Nanobody substitutions against a Bacillota anti-sigma factor antagonist

The surface this nanobody covers is part helix and part loop, with acidic side chains set among hydrophobic ones. It belongs to the target, an anti-sigma factor antagonist from Bacillota.

Target sequence: MEIRVRQQKGMAILEVEGELDFSNVDQLQQEIQRRPEGVVEIDLQGLRFIDSSGAGMLLNQARHFFSKGRTLKIVNIPDLIREDLEVIGFFQVMEALKANPNA

Starting nanobody sequence: EVQLLESGGGEVQPGGSLRLSCAASGFTLRDYYTSWYRQAPGKQREWVSVISHRGRTRYAESVKGRFTISRDNAKNTLYLQMSSLRAEDTAVYYCTSKGPFPFGPLPEGAYWGQGTLVTVKP

Predicted complex (target, then binder):
């Protein structure tokens, strides 16, 4: 897995390429936690695989961001990844965390 | 017992075509993400293409428009149709499979074949 960081208009964009799974999820988590910006985008255009560890980490980080008045966005999700995230209700949980991040 | 067995490699002139096959046994390919990787002499292994359990496909930029990944579920076989071959496509090609979310991972690590050699003459 490779992560490229760039800044755009007062936000950070983390471009992720390869596979996000239990063996490397901490690498992306650490990059997200290093960001001081109020808005951080995770660009998944280059992602080829995700497991429950990767999805869970993203949800946990989004919960943490929302609880502090920050925003974590997941953008450019490839169809093969989006379909798997839909099966587990990832987007429903994300919406619930926006509404009540301390629940 | 899980096995992935690649075949179909060989020597080809620039601009030529080959079709690689990867026969799977011991598991059902359709339930997994299955990929082609390649390794040229002296180079690191690189990703070529993936097909998801739902049949969605992705390609490395270097092969887009020239290579096509497909799966025959009845034969439990993955294919890579290669066309417009170039000298830089010379490599050992490997197929792999990895368990899809939420089905859970395969037992310990991804499955890999032993590879098939493709040589595109200069």
């Amino acid at each position: 897995m490779e992560i490229r960081v760039r800044q755009q208009k007062g936000m950070a964009i983390l471009e992720v390429e390869g596979e996000l799974d239990f063996s490397n999820v901490d690498q992306l988590q650490q990059e997200i936690q290093r960001r001081p910006e109020g808005v951080v985008e995770i660009d998944l255009q280059g992602l080829r695989f995700i497991d429950s560890s990767g999805a869970g980490m993203l949800l946990n980080q989004a919960r943490h961001f929302f609880s502090k008045g920050r925003t974590l966005k997941i953008v450019n999700i490839p169809d093969l990844i989006r379909e798997d995230l839909e099966v587990i209700g990832f987007f429903q949980v994300m919406e619930a965390l926006k509404a009540n991040p301390n629940a | 017992e899980v096995q992935l067995l690649e075949s179909g490699g060989g020597e080809v002139q620039p601009g030529g075509s080959l079709r690689l096959s990867c026969a799977a046994s011991g598991f059902t390919l359709r339930d997994y993400y299955t990929s082609w990787y390649r390794q040229a002499p002296g180079k690191q292994r690189e990703w070529v293409s993936v097909i998801s359990h739902r049949g969605r496909t992705r390609y490395a930029e270097s092969v887009k428009g020239r290579f096509t990944i497909s799966r025959d579920n009845a034969k439990n076989t993955l294919y890579l149709q290669m066309s417009s071959l170039r000298a830089e496509d010379t490599a050992v090609y490997y197929c792999t499979s990895k368990g899809p979310f939420p089905f859970g991972p395969l037992p310990e690590g991804a499955y890999w074949g032993q590879g098939t050699l493709v040589t595109v003459k200069p």

Every structure and every effect on binding described here is computed, not measured. Residues are numbered sequentially along each chain, without an antibody numbering scheme. Each step makes its substitutions in the binder, working from the running best, which at first is the starting design.

1. His53, in the binder's CDR2 loop, hydrogen-bonds to target Asp84. After His53Arg, how well does this binder bind? Much better than before, the prediction says. Arg53 forms a salt bridge with Asp84, and a full positive charge probably suits this acidic helix. Elsewhere, binder Val50 meets target Leu80, binder Arg54 pairs with target Glu83, and binder Pro100 gains a backbone hydrogen bond to target Ser52, while binder Arg56 stops packing against Glu83. This variant becomes the running best.

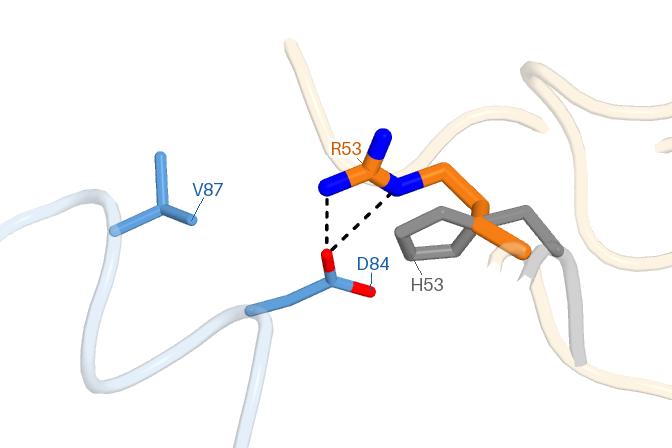
His53Arg beside target Asp84 and Val87, with the old side chain in gray, the new one in orange and target residues in blue. In every panel, a dashed line is a polar contact in that particular model; some don't hold up in repeat predictions, and the text doesn't count them.

2. Binder Tyr33, in CDR1, lies against target Phe49, Leu80 and Asp84, hydrogen-bonding to Asp84 and the Leu80 backbone. Does Tyr33Ser improve predicted binding? No, it makes it far worse. The variant cannot be placed reliably on the target, probably because serine lacks the ring and is too short to reach the same partners.

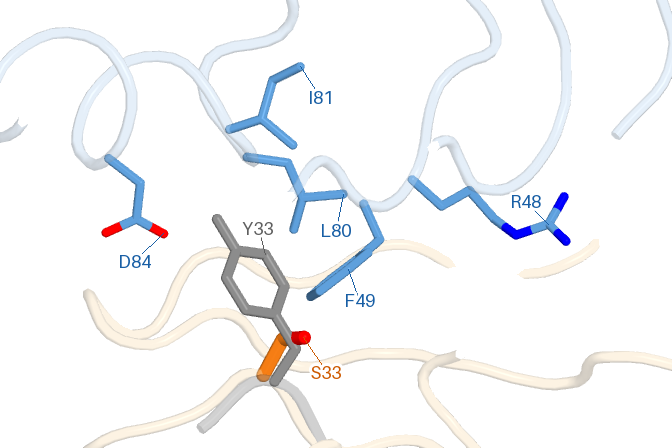
Tyr33Ser laid onto the earlier design's pose, with target Phe49, Leu80 and Asp84.

3. Binder Pro100, in CDR3, rests on target Phe49 and Asp84 and shares a backbone hydrogen bond with target Ser52. Does the Pro100Gly variant outperform the running best? No, it is predicted to underperform by a wide margin. Gly100 makes no lasting contact, and a new salt bridge from binder Arg56 to target Asp79 does not compensate. Proline's rigidity likely holds the loop in a shape that fits.

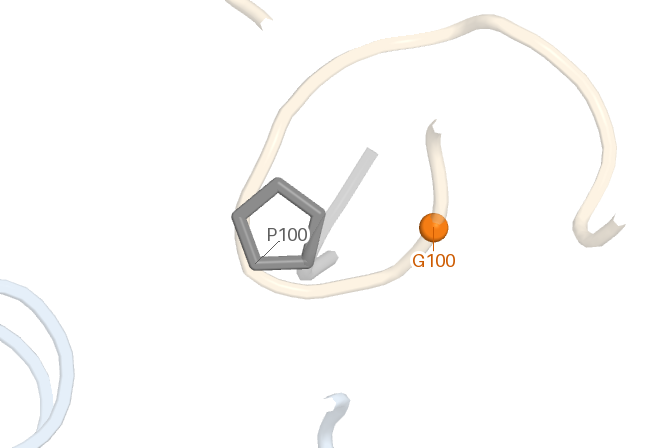
Pro100Gly with the old binder laid onto the new pose and no target residue near enough to draw.

4. Binder Gly99 only grazes target Phe49 and Asp51, next to Pro100 and its bond to target Ser52. Do Gly99Ile and Pro100Ile together reduce the binder's hold? Yes, the modelled hold is greatly reduced, and no dependable binding arrangement emerges. Losing the proline may be enough, as step 3 suggests, though Ile99 could contribute.

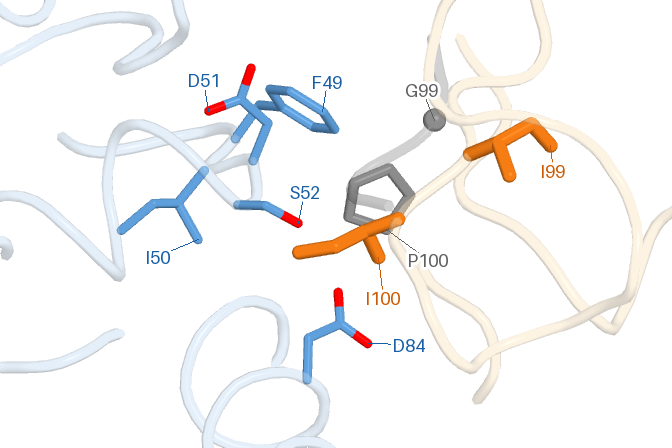
Gly99Ile and Pro100Ile near target Phe49, Asp51, Ser52 and Asp84.

5. In CDR2, binder Ser52 touches target Leu80, and binder Arg54 lies against target Glu83 in a salt bridge. What is the expected affinity change for Ser52Arg with Arg54Ser? A large decrease. The binder's placement becomes uncertain. Arginine may crowd Leu80, or the loss of the Glu83 contact may matter, and this step cannot separate the two.

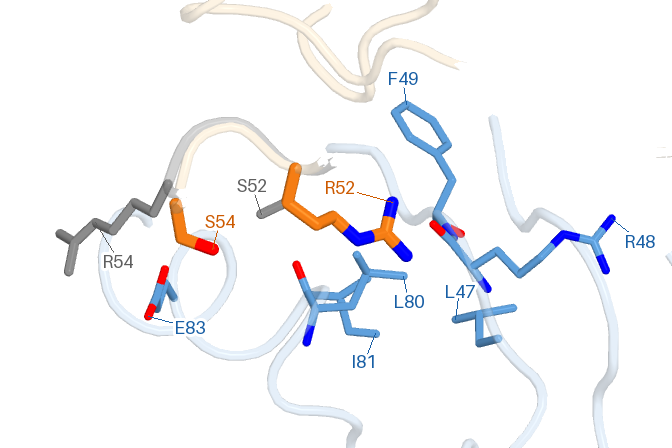
Ser52Arg and Arg54Ser laid onto the earlier design's pose, with target Phe49, Leu80 and Glu83.

6. Binder Arg54 still pairs with target Glu83, while binder Glu108 in CDR3 has no regular partner. After Arg54Tyr and Glu108Ile, how well is the binder predicted to bind? Better than before. Tyr54 leans on Glu83 without the salt bridge, and Ile108 reaches target Phe22. The new hydrophobic contact and the removal of a negative charge near an acidic surface may both help, but neither substitution is tested alone. Both are carried forward.

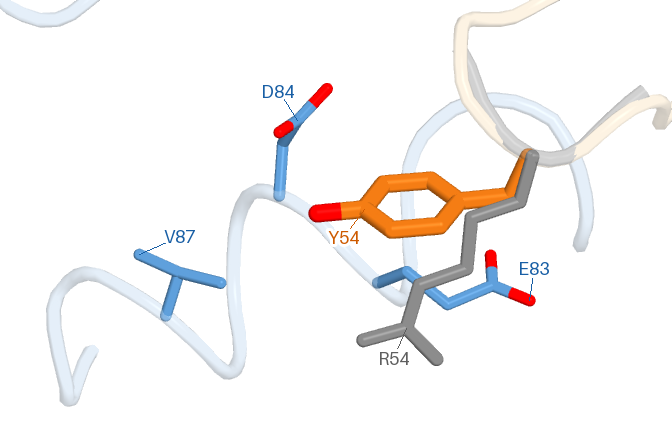
Arg54Tyr beside target Glu83, Asp84 and Val87.

7. Binder Tyr54 touches target Glu83. Binder Lys98, in CDR3, forms salt bridges with target Glu19 and Asp21 and lies along target Phe49. Does Tyr54Thr with Lys98Leu improve binding? No, computed binding is much worse, with no trustworthy model of the complex. Leucine cannot pair with the acidic loop, a likely cause, although threonine may share the blame.

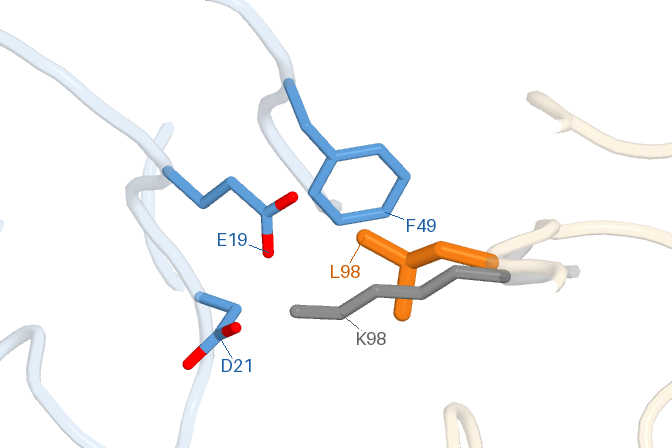
Lys98Leu laid onto the earlier design's pose, with target Glu19, Asp21 and Phe49.

8. Binder Arg53 holds its salt bridge to target Asp84. Does the Arg53Thr variant outperform the running best? No, it underperforms in the prediction. Thr53 hydrogen-bonds to Asp84, and binder Tyr33 gains contact with target Ile81. As with the original histidine, a hydrogen bond seems to be worth less here than arginine's charged pairing.

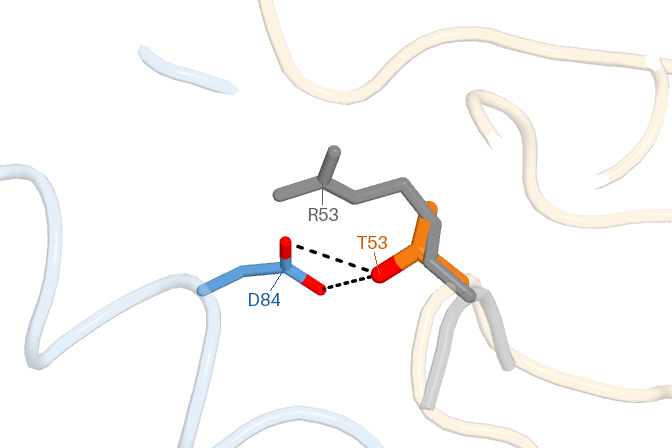
Arg53Thr beside target Asp84.

9. Binder Tyr33 sits on target Phe49 and hydrogen-bonds to target Leu80 and Asp84, while binder Gly99 skims target Phe49 and Asp51. Do Tyr33Ile and Gly99Met loosen the binder's hold? Yes, the predicted hold is far weaker. Ile33 keeps only the Phe49 contact, Met99 stays peripheral, and binder Arg58 loses its hydrogen bond to the target's Leu47 backbone, although binder Phe101 gains contact with Asp84. Given step 2, losing the tyrosine is the likelier cause.

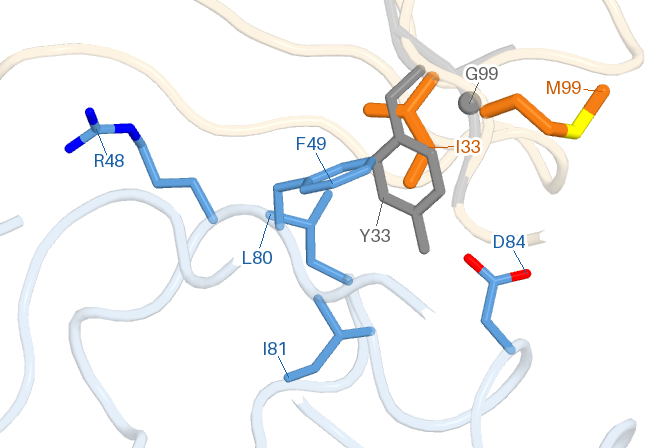
The Tyr33Ile and Gly99Met variant with target Phe49, Leu80 and Asp84.

10. Binder Lys98 pairs with target Glu19 and Asp21, and neighboring Gly99 brushes target Phe49 and Asp51. What affinity change is expected for Lys98Ser with Gly99Arg? A steep decrease. No convincing complex is found. The missing lysine salt bridges are a plausible reason, and a positive charge one position along apparently cannot replace them.

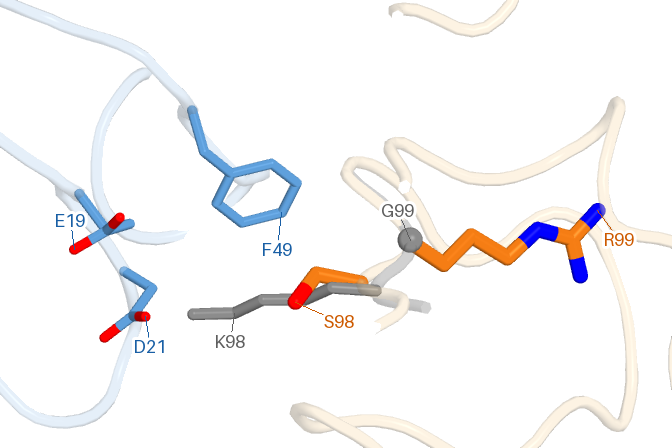
Lys98Ser and Gly99Arg near target Glu19, Asp21 and Phe49.

11. Binder Gly99 makes only glancing contact with target Phe49 and Asp51, and binder Pro102, also in CDR3, has no settled partner. After Gly99Arg and Pro102Tyr, how well does the binder bind? Better than before, by prediction. Tyr102 packs against target Phe22 and Asp51 and hydrogen-bonds to Asp51, while binder Phe101 gains contact with target Asp84. Arg99 hardly engages the target, so the contacts point to the tyrosine without proving it responsible. Both substitutions join the running best.

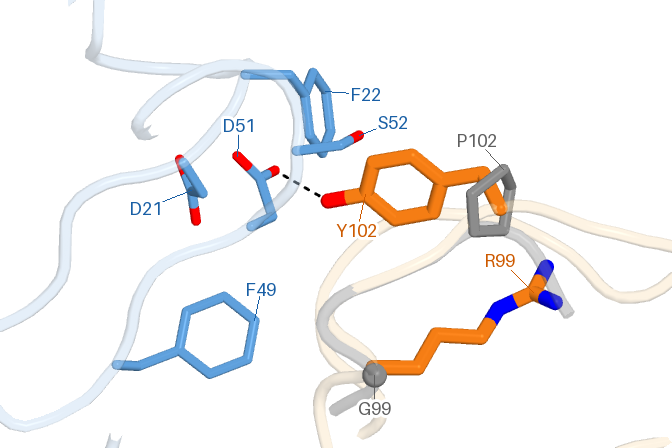
Gly99Arg and Pro102Tyr near target Phe22, Phe49 and Asp51.

12. Binder Tyr102 now touches target Phe22 and hydrogen-bonds to target Asp51. Does Tyr102Phe improve predicted binding? No, it makes it worse. Phe102 keeps no consistent contact with the target. Only the hydroxyl has been removed, which suggests that its bond to Asp51 also holds the ring against Phe22.

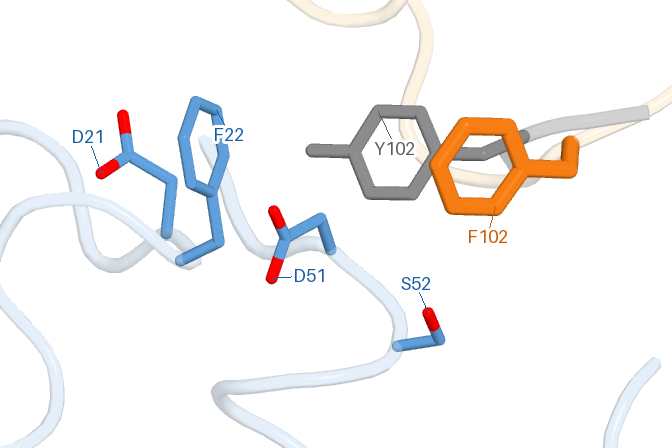
Tyr102Phe with target Asp21, Phe22, Asp51 and Ser52.

13. Binder Tyr54 rests on target Glu83, and binder Tyr102 on target Phe22 and Asp51. Does a variant with Tyr54Leu and Tyr102Asn outperform the running best? No, its computed binding falls far short. Leu54 still touches Glu83, but Asn102 has no stable partner. Asparagine is probably too short to stand in for tyrosine, though a cost from leucine cannot be excluded.

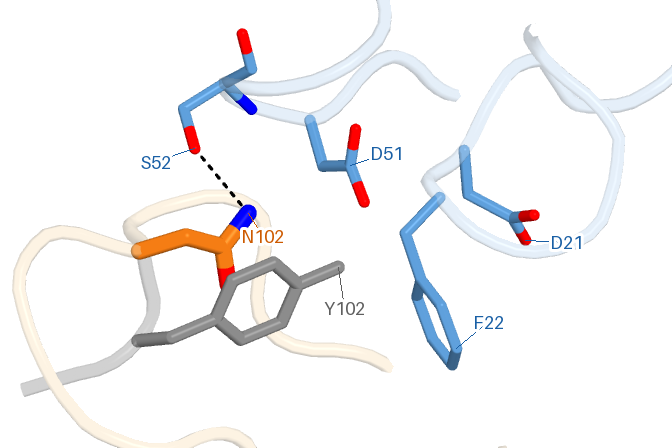
Tyr102Asn with target Asp21, Phe22, Asp51 and Ser52.

14. Binder Lys98 bridges to target Glu19 and Asp21, while binder Phe101 in CDR3 lies on Asp84 and Ile88 of the target helix. Do Lys98Ser and Phe101Trp reduce the binder's hold? Yes, the modelled hold drops sharply, and the binder has no well-defined position. Every variant lacking Lys98 behaves this way, so the result says little about tryptophan itself.

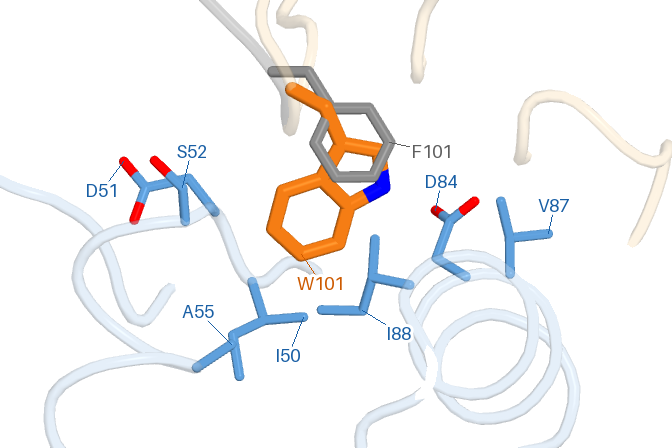
Phe101Trp near target Ser52, Asp84, Val87 and Ile88.

15. Binder Val50, in CDR2, makes a hydrophobic contact with target Leu80. What is the expected affinity change for Val50Tyr? A large decrease. With no reliable structure, there are no new contacts to inspect, but tyrosine is probably too bulky for the space valine occupies.

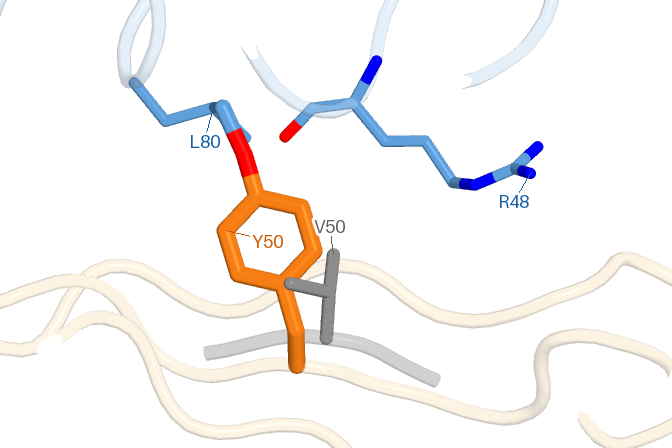
Val50Tyr beside target Arg48 and Leu80.

16. Binder Arg56, in CDR2, lies across target Asp79, Leu80 and Glu83, forming a salt bridge with Glu83. After Arg56Lys, how well is the binder expected to bind? About as well as before. Lys56 packs less widely but keeps the salt bridge and the Leu80 contact, which seem to be what matters here. The running best retains arginine.

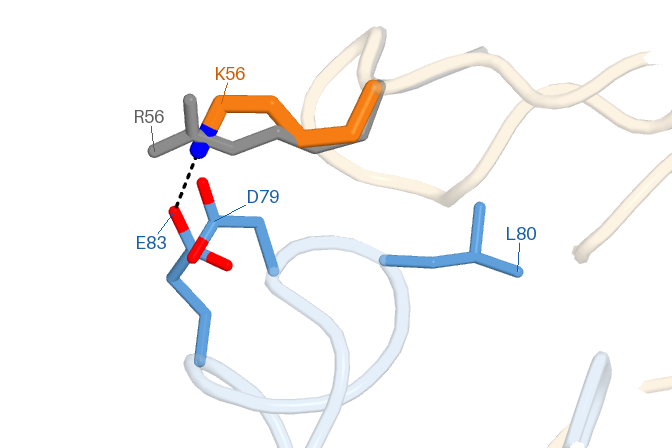
Arg56Lys beside target Asp79, Leu80 and Glu83.

17. Binder Ser52 touches target Leu80, and binder Phe101 touches target Asp84 and Ile88. Does Ser52Phe with Phe101His improve binding? No, predicted binding is far worse, and the complex cannot be modelled with confidence. A large side chain at binder position 52 may crowd Leu80, as suspected in step 5, and the more polar histidine may suit Ile88 poorly. Neither effect is isolated.

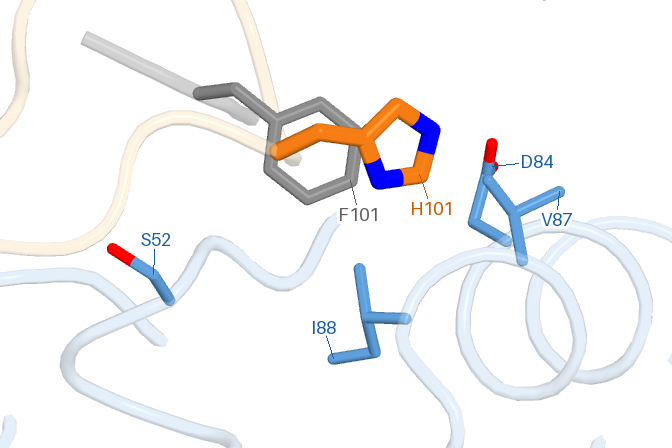
Phe101His near target Ser52, Asp84, Val87 and Ile88.

18. Binder Arg53 pairs with target Asp84. Does the Arg53Lys variant outperform the running best? No, it is predicted to underperform. Lys53 keeps the salt bridge, binder Tyr54 and Pro100 gain contact with Asp84, and binder Ser52 loses touch with target Leu80. These contacts do not clearly explain the drop, though arginine's broad, flat charged group may fit better than lysine's compact one.

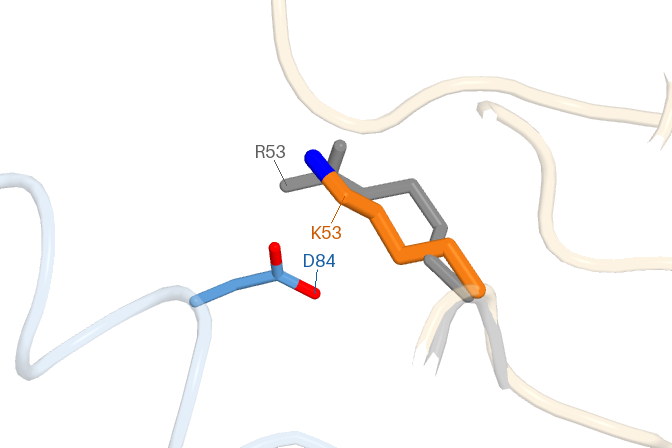
Arg53Lys beside target Asp84.

The best design overall comes from step 11. It carries His53Arg, Arg54Tyr, Gly99Arg, Pro102Tyr and Glu108Ile, has a confidently modelled interface, and is predicted to bind far better than the start.

Final nanobody sequence: EVQLLESGGGEVQPGGSLRLSCAASGFTLRDYYTSWYRQAPGKQREWVSVISRYGRTRYAESVKGRFTISRDNAKNTLYLQMSSLRAEDTAVYYCTSKRPFYFGPLPIGAYWGQGTLVTVKP

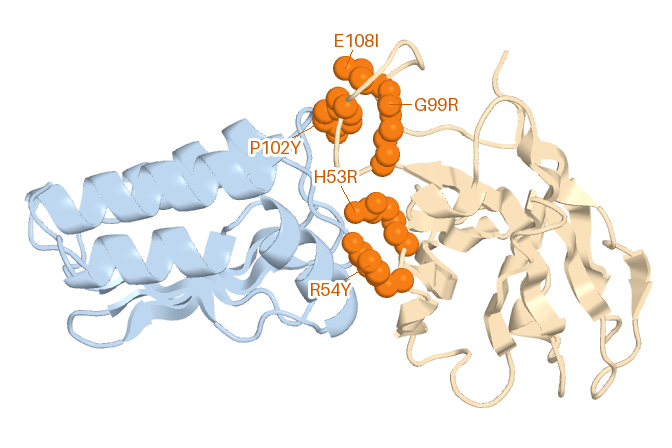
The whole final complex, with the target in pale blue, the binder in pale orange and the side chains that differ from the start as orange spheres.

Along the target helix, the predictions favor a binder with tyrosine at 33 to engage target Phe49, Leu80 and Asp84, and arginine at 53 to pair with Asp84, ahead of histidine, threonine or lysine. Either arginine or lysine serves at binder position 56, opposite target Glu83. On the target's loops, they favor lysine at 98 for Glu19 and Asp21, a rigid proline at 100 beside Phe49, and tyrosine at 102, whose hydroxyl reaches Asp51.

Binder Tyr54 and Ile108 are favored as a pair, and Arg99 appears tolerated. Binder Phe101 covers target Ile88 but is never changed alone, while binder Tyr37, Trp47 and Arg58 make contacts whose worth is untested. The predictions argue against bulk at binder position 50, and possibly 52, where the binder meets target Leu80. They also disfavor loosening CDR3 at position 100, removing the charge at 98, and replacing the tyrosines at 33 or 102 with side chains that offer only a hydrophobic surface or only a polar group.